Engineer: The target is a HIT family protein from Actinomycetes, and the site runs from its N-terminal loop along a strand beside a helix.

Target sequence: MSGRTPVTVVAETDAVLAFEHTHPSHPVHIVVMPKQHTPSLVDLGEGGDALLLKVLTVARDVAARVQEEHGAARVTANLGSYQESEHLHIHVTYGHQLESA

Starting nanobody: QVQLQESGGGLVQPGGSLRLSCAASGDFSTISKVGWYRQAPGHQRELVAVKASRLFTRYTESVKGRFTISRDNARKMVYLQMNSLKPEDTAVYYCNAGLVLVDPYGVYTYDYWGQGTQVTVSS

The two are predicted to dock like this:
Amino acid sequence: MSGRTPVTVVAETDAVLAFEHTHPSHPVHIVVMPKQHTPSLVDLGEGGDALLLKVLTVARDVAARVQEEHGAARVTANLGSYQESEHLHIHVTYGHQLESA
Amino acid sequence: QVQLQESGGGLVQPGGSLRLSCAASGDFSTISKVGWYRQAPGHQRELVAVKASRLFTRYTESVKGRFTISRDNARKMVYLQMNSLKPEDTAVYYCNAGLVLVDPYGVYTYDYWGQGTQVTVSS
């Protein structure tokens, strides 16, 4: 598995995957991403706005479930030096940021 | 590297119930989602139910309210409770386990399948 990590799936469509972050920064930390490579929120690649809409639709649904269960949710997209991957990640989080191990 | 074996199929009258079981061996703990599919003669295999997390369970429309999928990680089991069975539910039912992997460039899925168990609903 050359850097590929198994994940717990939270939601899935033909174009979009939502999964629990393997190294969460918050007690609830879900990642929503397109299956097709999409460099960032501001560089959508070949999928364009249509794919972004699909990603945000799943993120909205996930965020709604987190809010319903926990009372709040934060939705974040990182850009530039904050972005650790060359693939769009939408983070849905709840709770206080976890201390480093 | 997961092996799946179904059981619990059989002949049942319309309106009856069956519980299908799927025993897993191997690396079940890394499995991202589990599911049941079915195939009737002359038809393509179709999804019946899929379960990944508490937030993600889906059923094909024709079985909603009648079938329930569940997963027991400690026993490495997947179940399908089938109630109010109808003749159109007659098919070979297959247990499925999906391993979903991610990396910086994409999503990769491997599927593992059992050999199937026959469910026959006849008047």
């Amino acid at each position: 598995m050359s850097g590929r990590t198994p994940v717990t799936v939270v939601a899935e469509t033909d174009a979009v995957l939502a999964f629990e972050h393997t190294h969460p920064s918050h007690p609830v930390h879900i990642v929503v991403m397109p299956k097709q490579h999409t460099p960032s929120l501001v560089d959508l690649g070949e999928g364009g706005d249509a794919l972004l809409l699909k990603v945000l639709t799943v993120a909205r649904d996930v965020a709604a479930r987190v809010q319903e269960e926990h009372g709040a949710a934060r939705v974040t997209a990182n850009l530039g030096s904050y972005q650790e991957s060359e693939h769009l990640h939408i983070h849905v989080t709840y709770g206080h940021q976890l201390e480093s191990a | 590297q997961v092996q799946l074996q179904e059981s619990g199929g059989g002949l049942v009258q319309p309106g009856g119930s069956l519980r299908l079981s799927c025993a897993a061996s191997g690396d079940f703990s890394t499995i991202s989602k589990v599911g049941w599919y079915r195939q009737a003669p002359g038809h393509q295999r179709e999804l019946v139910a899929v379960k990944a997390s508490r937030l993600f369970t889906r059923y094909t429309e024709s079985v909603k309210g009648r079938f329930t999928i569940s997963r027991d990680n400690a026993r490495k089991m997947v179940y399908l409770q089938m109630n109010s069975l109808k003749p159109e539910d007659t098919a070979v039912y297959y247990c499925n386990a999906g391993l979903v992997l991610v990396d910086p460039y994409g999503v990769y899925t491997y599927d593992y399948w059992g050999q199937g168990t026959q469910v026959t609903v006849s008047s």

Analyst: All structures and binding effects here are computed and would need confirming by experiment. Numbering is sequential along each chain, not an antibody scheme, and residues are the binder's unless marked as the target's.

Engineer: What does K33R/Y105F/Y110R do?

Analyst: Lys33 forms a salt bridge with target Glu12, while Tyr105 and Tyr110 graze target His37 and Arg4, respectively. Computed binding is about level, so the start remains the running best. Arg33 keeps the bridge, Phe105 stays marginal and Arg110 has no lasting partner.

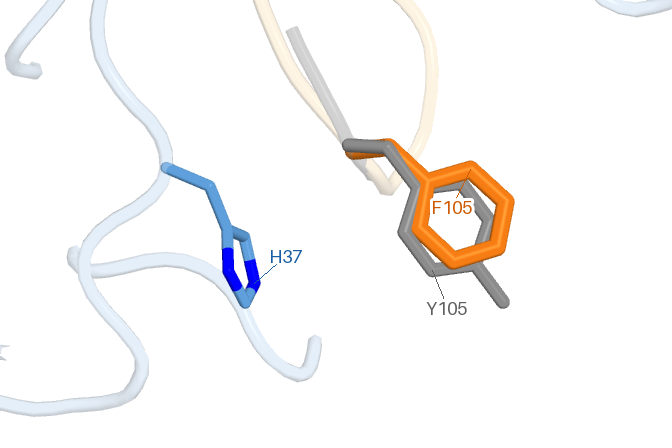
Y105F beside target His37, with the old side chain gray, the new one orange and target residues blue. Only one of the repeated predictions is pictured each time, with dashes for its possible hydrogen bonds; the text goes by what most predictions agree on, which may be fewer bonds.

Engineer: And L55W, in CDR2?

Analyst: Leu55 rests on target Val10, and its backbone hydrogen-bonds to target Arg65. The variant is predicted to bind more tightly and becomes the running best. Trp55 keeps both contacts, adds packing against target Ile30, Arg65 and Val66, and hydrogen-bonds to target Glu20. Its larger ring probably fills space between strand and helix.

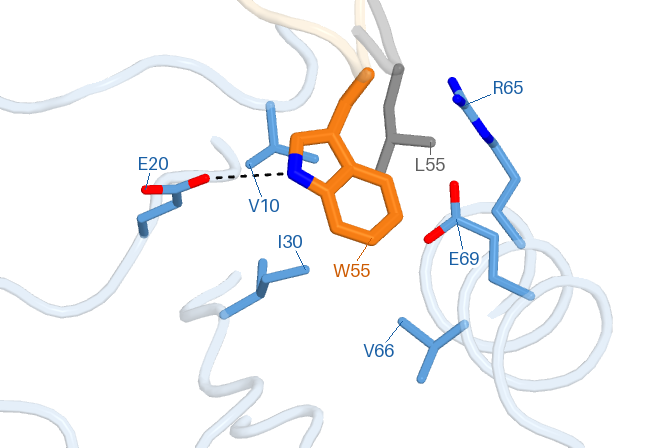
L55W among target Val10, Glu20, Ile30, Arg65 and Val66.

Engineer: What about P104N, in CDR3?

Analyst: Pro104 only brushes target His87. Predicted binding hardly changes, so proline stays. Asn104 makes backbone hydrogen bonds with target Ser85, Glu86 and His87, and why these bring no gain is unclear.

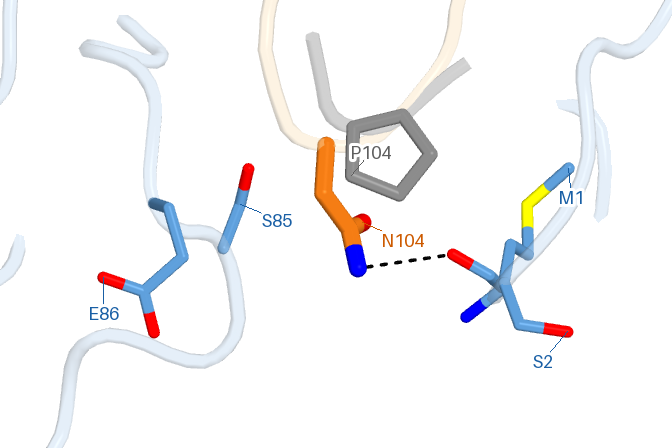
P104N near target Ser85 and Glu86.

Engineer: How does L99Q/V102Y/P104T fare?

Analyst: Leu99 lies against target Pro6, and Pro104 is peripheral. Val102 pairs its backbone with target Thr5 and contacts target Val7, Phe19 and Met33. The modelled interface deteriorates. Gln99 loses target Pro6, Tyr102 trades target Met33 for packing against Thr5, and Thr104 stays peripheral. Poorer nonpolar fit may be responsible.

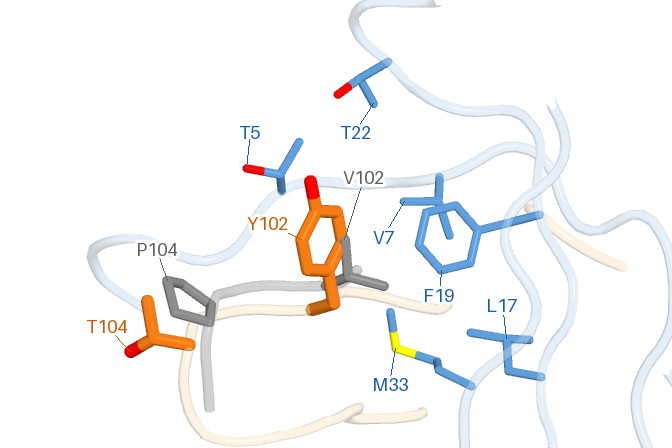
V102Y/P104T with target Thr5, Val7, Phe19 and Met33.

Engineer: And R54K/W55L/R58Y?

Analyst: Arg54 forms a salt bridge with target Glu69, Trp55 sits between strand and helix, and Arg58 has no stable partner. Computed binding goes down. Neither Lys54 nor Tyr58 engages, and Leu55 retains only target Arg65, so the lost bridge and packing may both matter.

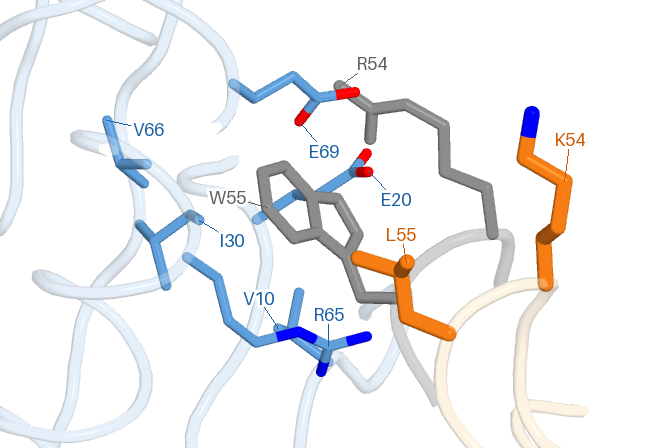
R54K/W55L with target Val10, Ile30, Arg65 and Glu69.

Engineer: What happens with S53V/F56S/V102N?

Analyst: Ser53 hydrogen-bonds to the backbone of target Val9, Phe56 touches target Ala11, and Val102 covers the nonpolar patch around target Phe19. This variant is predicted to bind worse. The nanobody shifts, Val53 and Ser56 make only glancing contact, and Asn102 exchanges its packing for a hydrogen bond to target Thr22, probably poor compensation.

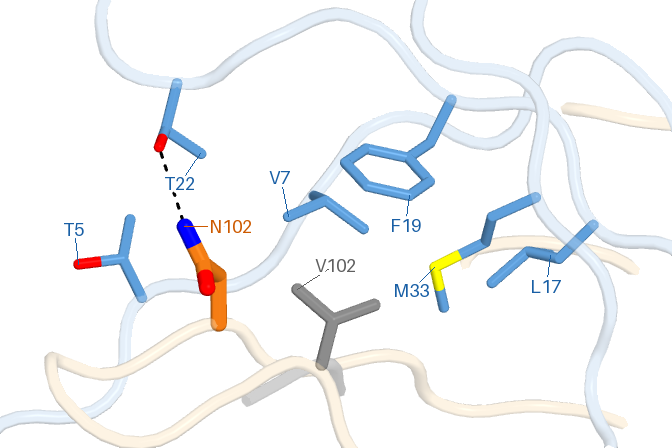
V102N with target Val7, Phe19, Thr22 and Met33.

Engineer: And Y110Q?

Analyst: In the running best, Tyr110 hydrogen-bonds to target Arg4. The two designs are comparable by the score, and tyrosine is retained. Gln110 loses the bond, which suggests it is dispensable.

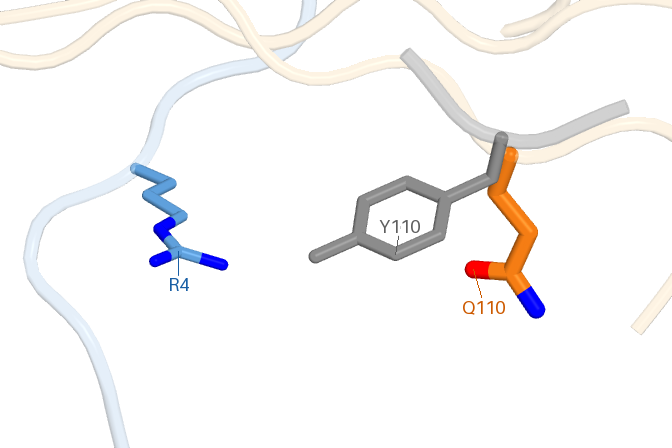
Y110Q beside target Arg4.

Engineer: What about T30L, in CDR1?

Analyst: Thr30 leans on target Pro6. Computed binding holds steady, and the mutation is not kept. Leu30 finds no lasting contact, so this position seems to contribute little.

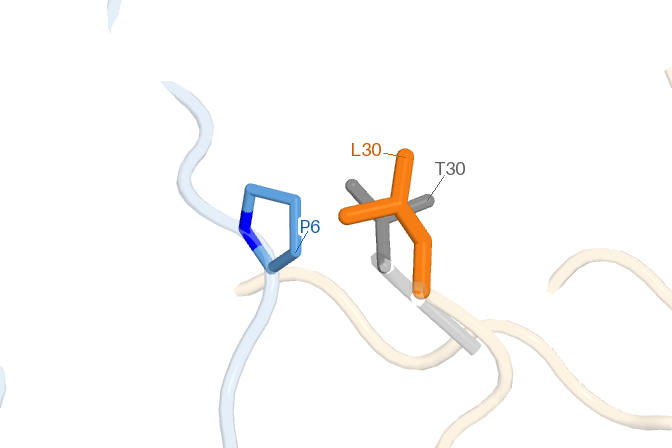
T30L beside target Pro6.

Engineer: How does R54Y/L101A/D103P compare?

Analyst: Arg54 pairs with target Glu69, Leu101 spans target Arg4 to Pro6, and Asp103 forms a salt bridge with target Arg4. The variant is inferior by the score. Both bridges vanish, Ala101 reaches only target Arg4, and Val102 loses its backbone bond to target Thr5. Proline may distort the loop, though its effect is not isolated.

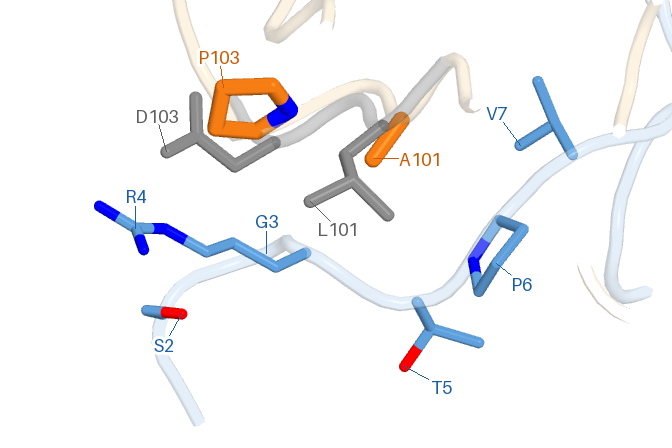
L101A/D103P along target Gly3, Arg4, Thr5 and Pro6.

Engineer: And F56E/V102E/V107T?

Analyst: Phe56 meets target Ala11, Val102 covers its nonpolar patch, and Val107 contacts target Leu17 and Lys35. The variant is predicted to bind far more weakly. Much of the packing persists, although Glu102 loses target Met33 and Thr107 loses target Lys35. A likely cost is stripping water from two carboxylates to set them against nonpolar surface.

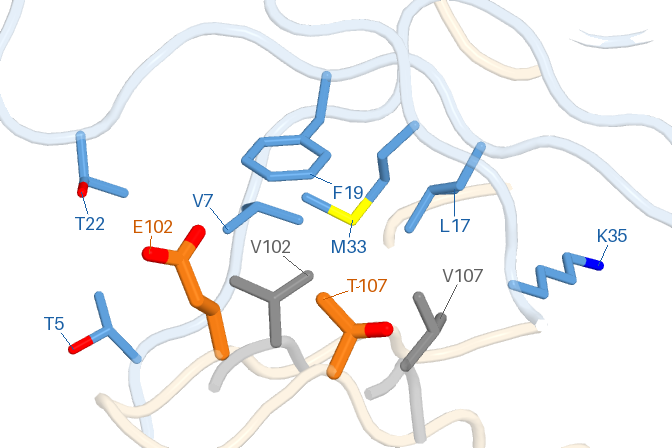
V102E/V107T with target Val7, Leu17, Phe19, Met33 and Lys35.

Engineer: What does R54Y/V100L/D103A do?

Analyst: Arg54 and Asp103 hold their salt bridges, while Val100 pairs its backbone with target Val7 and nestles against target Val7, Val9 and Leu17. Computed binding goes down. Both bridges are lost, and Leu100 keeps the backbone bond but stops packing against target Val7. Any of these losses could contribute.

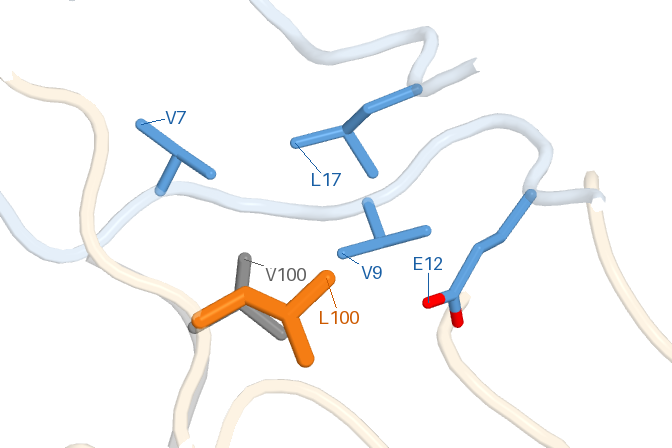
V100L among target Val7, Val9 and Leu17.

Engineer: And A52Y, in CDR2?

Analyst: Ala52 touches only target Val9. The modelled interface improves greatly, making this the running best. Tyr52 stretches along target Val9 to Glu12, and Ser32 and Ser53 gain backbone bonds with target Val9. The ring probably seats both loops against the strand, outweighing the loss of Arg54's bridge and of the contacts Thr30 and Leu99 make with target Pro6.

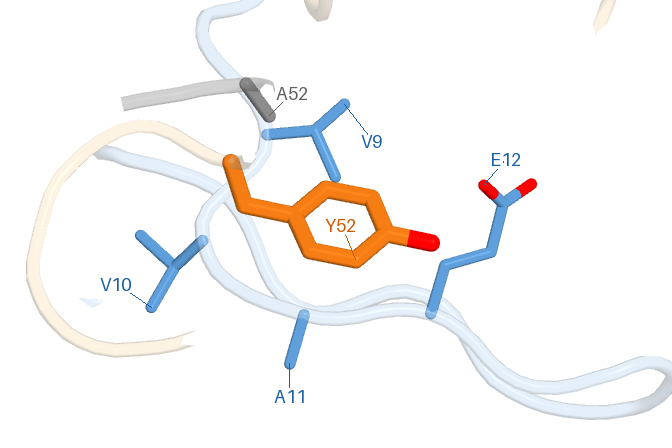
A52Y along target Val9, Val10, Ala11 and Glu12.

Engineer: What about S32G/S53A/F56W?

Analyst: Both serines pair with the backbone of target Val9, and their hydroxyls bond to the backbone at target Val7 and Val9, respectively. Phe56 now contacts target Val10, Ala11, Asp61, Val62 and Arg65. The variant is superior by the score and becomes the running best. Gly32 and Ala53 keep the backbone pairing, Ala53 adds target Val10, and Tyr52 gains a hydrogen bond to target Glu12. Trp56 meets the same partners as phenylalanine. A closer fit is plausible, but no single mutation can take the credit.

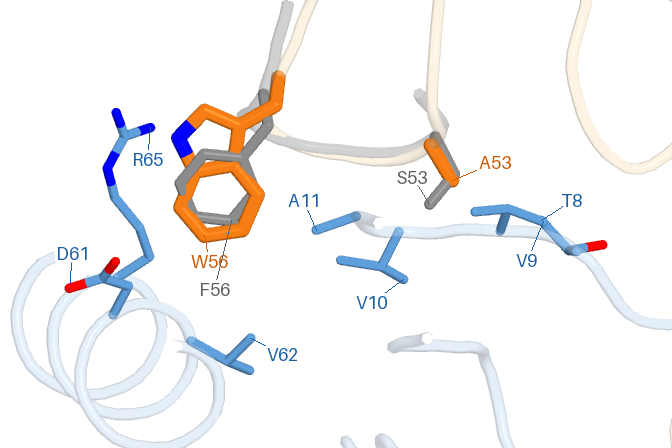
S53A/F56W with target Val9, Val10, Ala11, Asp61, Val62 and Arg65.

Engineer: How does W55Q fare?

Analyst: Trp55 lies against target Val10, Ile30, Arg65 and Val66, and now hydrogen-bonds to target Glu69. The variant is predicted to bind more weakly. Gln55 holds no stable contact, probably being too small and polar for this largely hydrophobic spot.

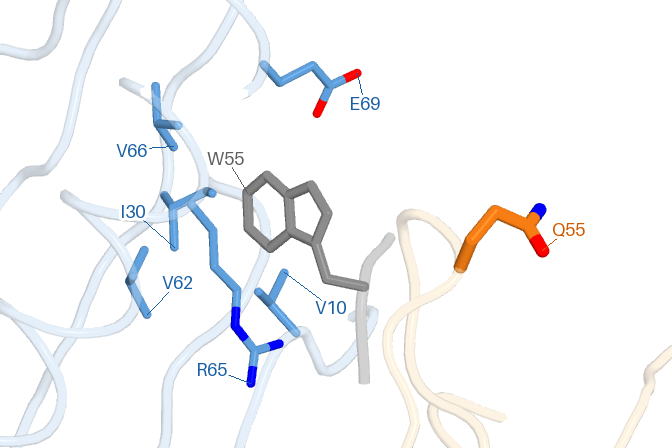
W55Q among target Val10, Ile30, Arg65, Val66 and Glu69.

Engineer: And W55L on its own?

Analyst: Trp55 starts from those same contacts, and the modelled interface deteriorates. Leu55 merely grazes target Arg65, suggesting that hydrophobicity without the ring's reach is insufficient.

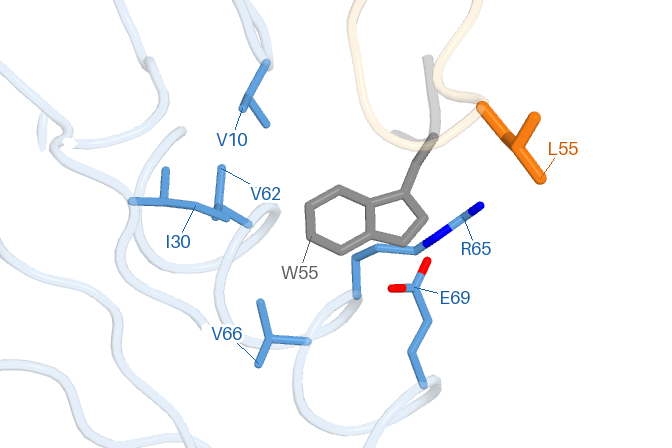
W55L among target Val10, Ile30, Arg65 and Val66.

Engineer: What does Y105Q do?

Analyst: Tyr105 rests against target His37 and hydrogen-bonds to target Glu86. Predicted binding is essentially unchanged, so tyrosine stays. Gln105 only skims target Lys35 and His37, implying that the ring's contacts add little.

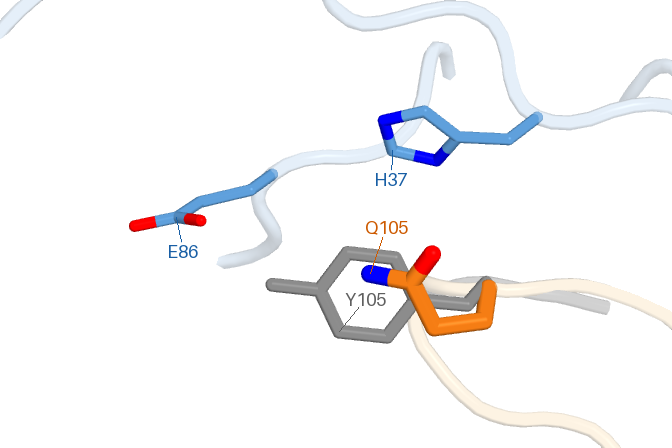
Y105Q near target His37 and Glu86.

Engineer: Which design is best overall?

Analyst: The one carrying S32G/A52Y/S53A/L55W/F56W. It is predicted to bind far better than the start, with a confidently modelled interface.

Final sequence: QVQLQESGGGLVQPGGSLRLSCAASGDFSTIGKVGWYRQAPGHQRELVAVKYARWWTRYTESVKGRFTISRDNARKMVYLQMNSLKPEDTAVYYCNAGLVLVDPYGVYTYDYWGQGTQVTVSS

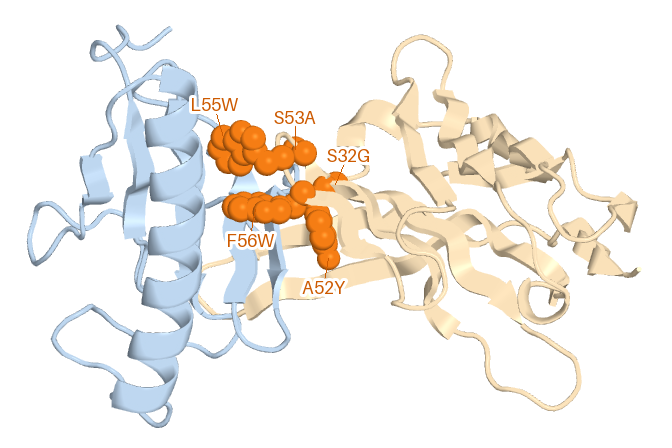
The whole final complex, with the target pale blue, the binder pale orange and side chains that differ from the start as orange spheres.

Engineer: So what does this target want from a binder?

Analyst: The predictions favor large aromatics in CDR2: Tyr52 along the target strand, with Trp55 and Trp56 between strand and helix. Single mutations support the first two, whereas Trp56 and the small Gly32 and Ala53 are supported only as a group.

In CDR3 they favor valines at 100 and 102, backbone-paired with target Val7 and Thr5, alongside nonpolar Leu101 and Val107, though that evidence comes from combined mutations. In the final model, Lys33, Arg54 and Asp103 form salt bridges with target Glu12, Glu20 and Arg4, respectively, but their individual worth is unresolved. Positions 30, 104, 105 and 110 appear more tolerant.

The predictions argue against shrinking Trp55, placing polar or acidic side chains at 56 and 102 together, and disrupting CDR3's backbone pairing with the target's N-terminal loop.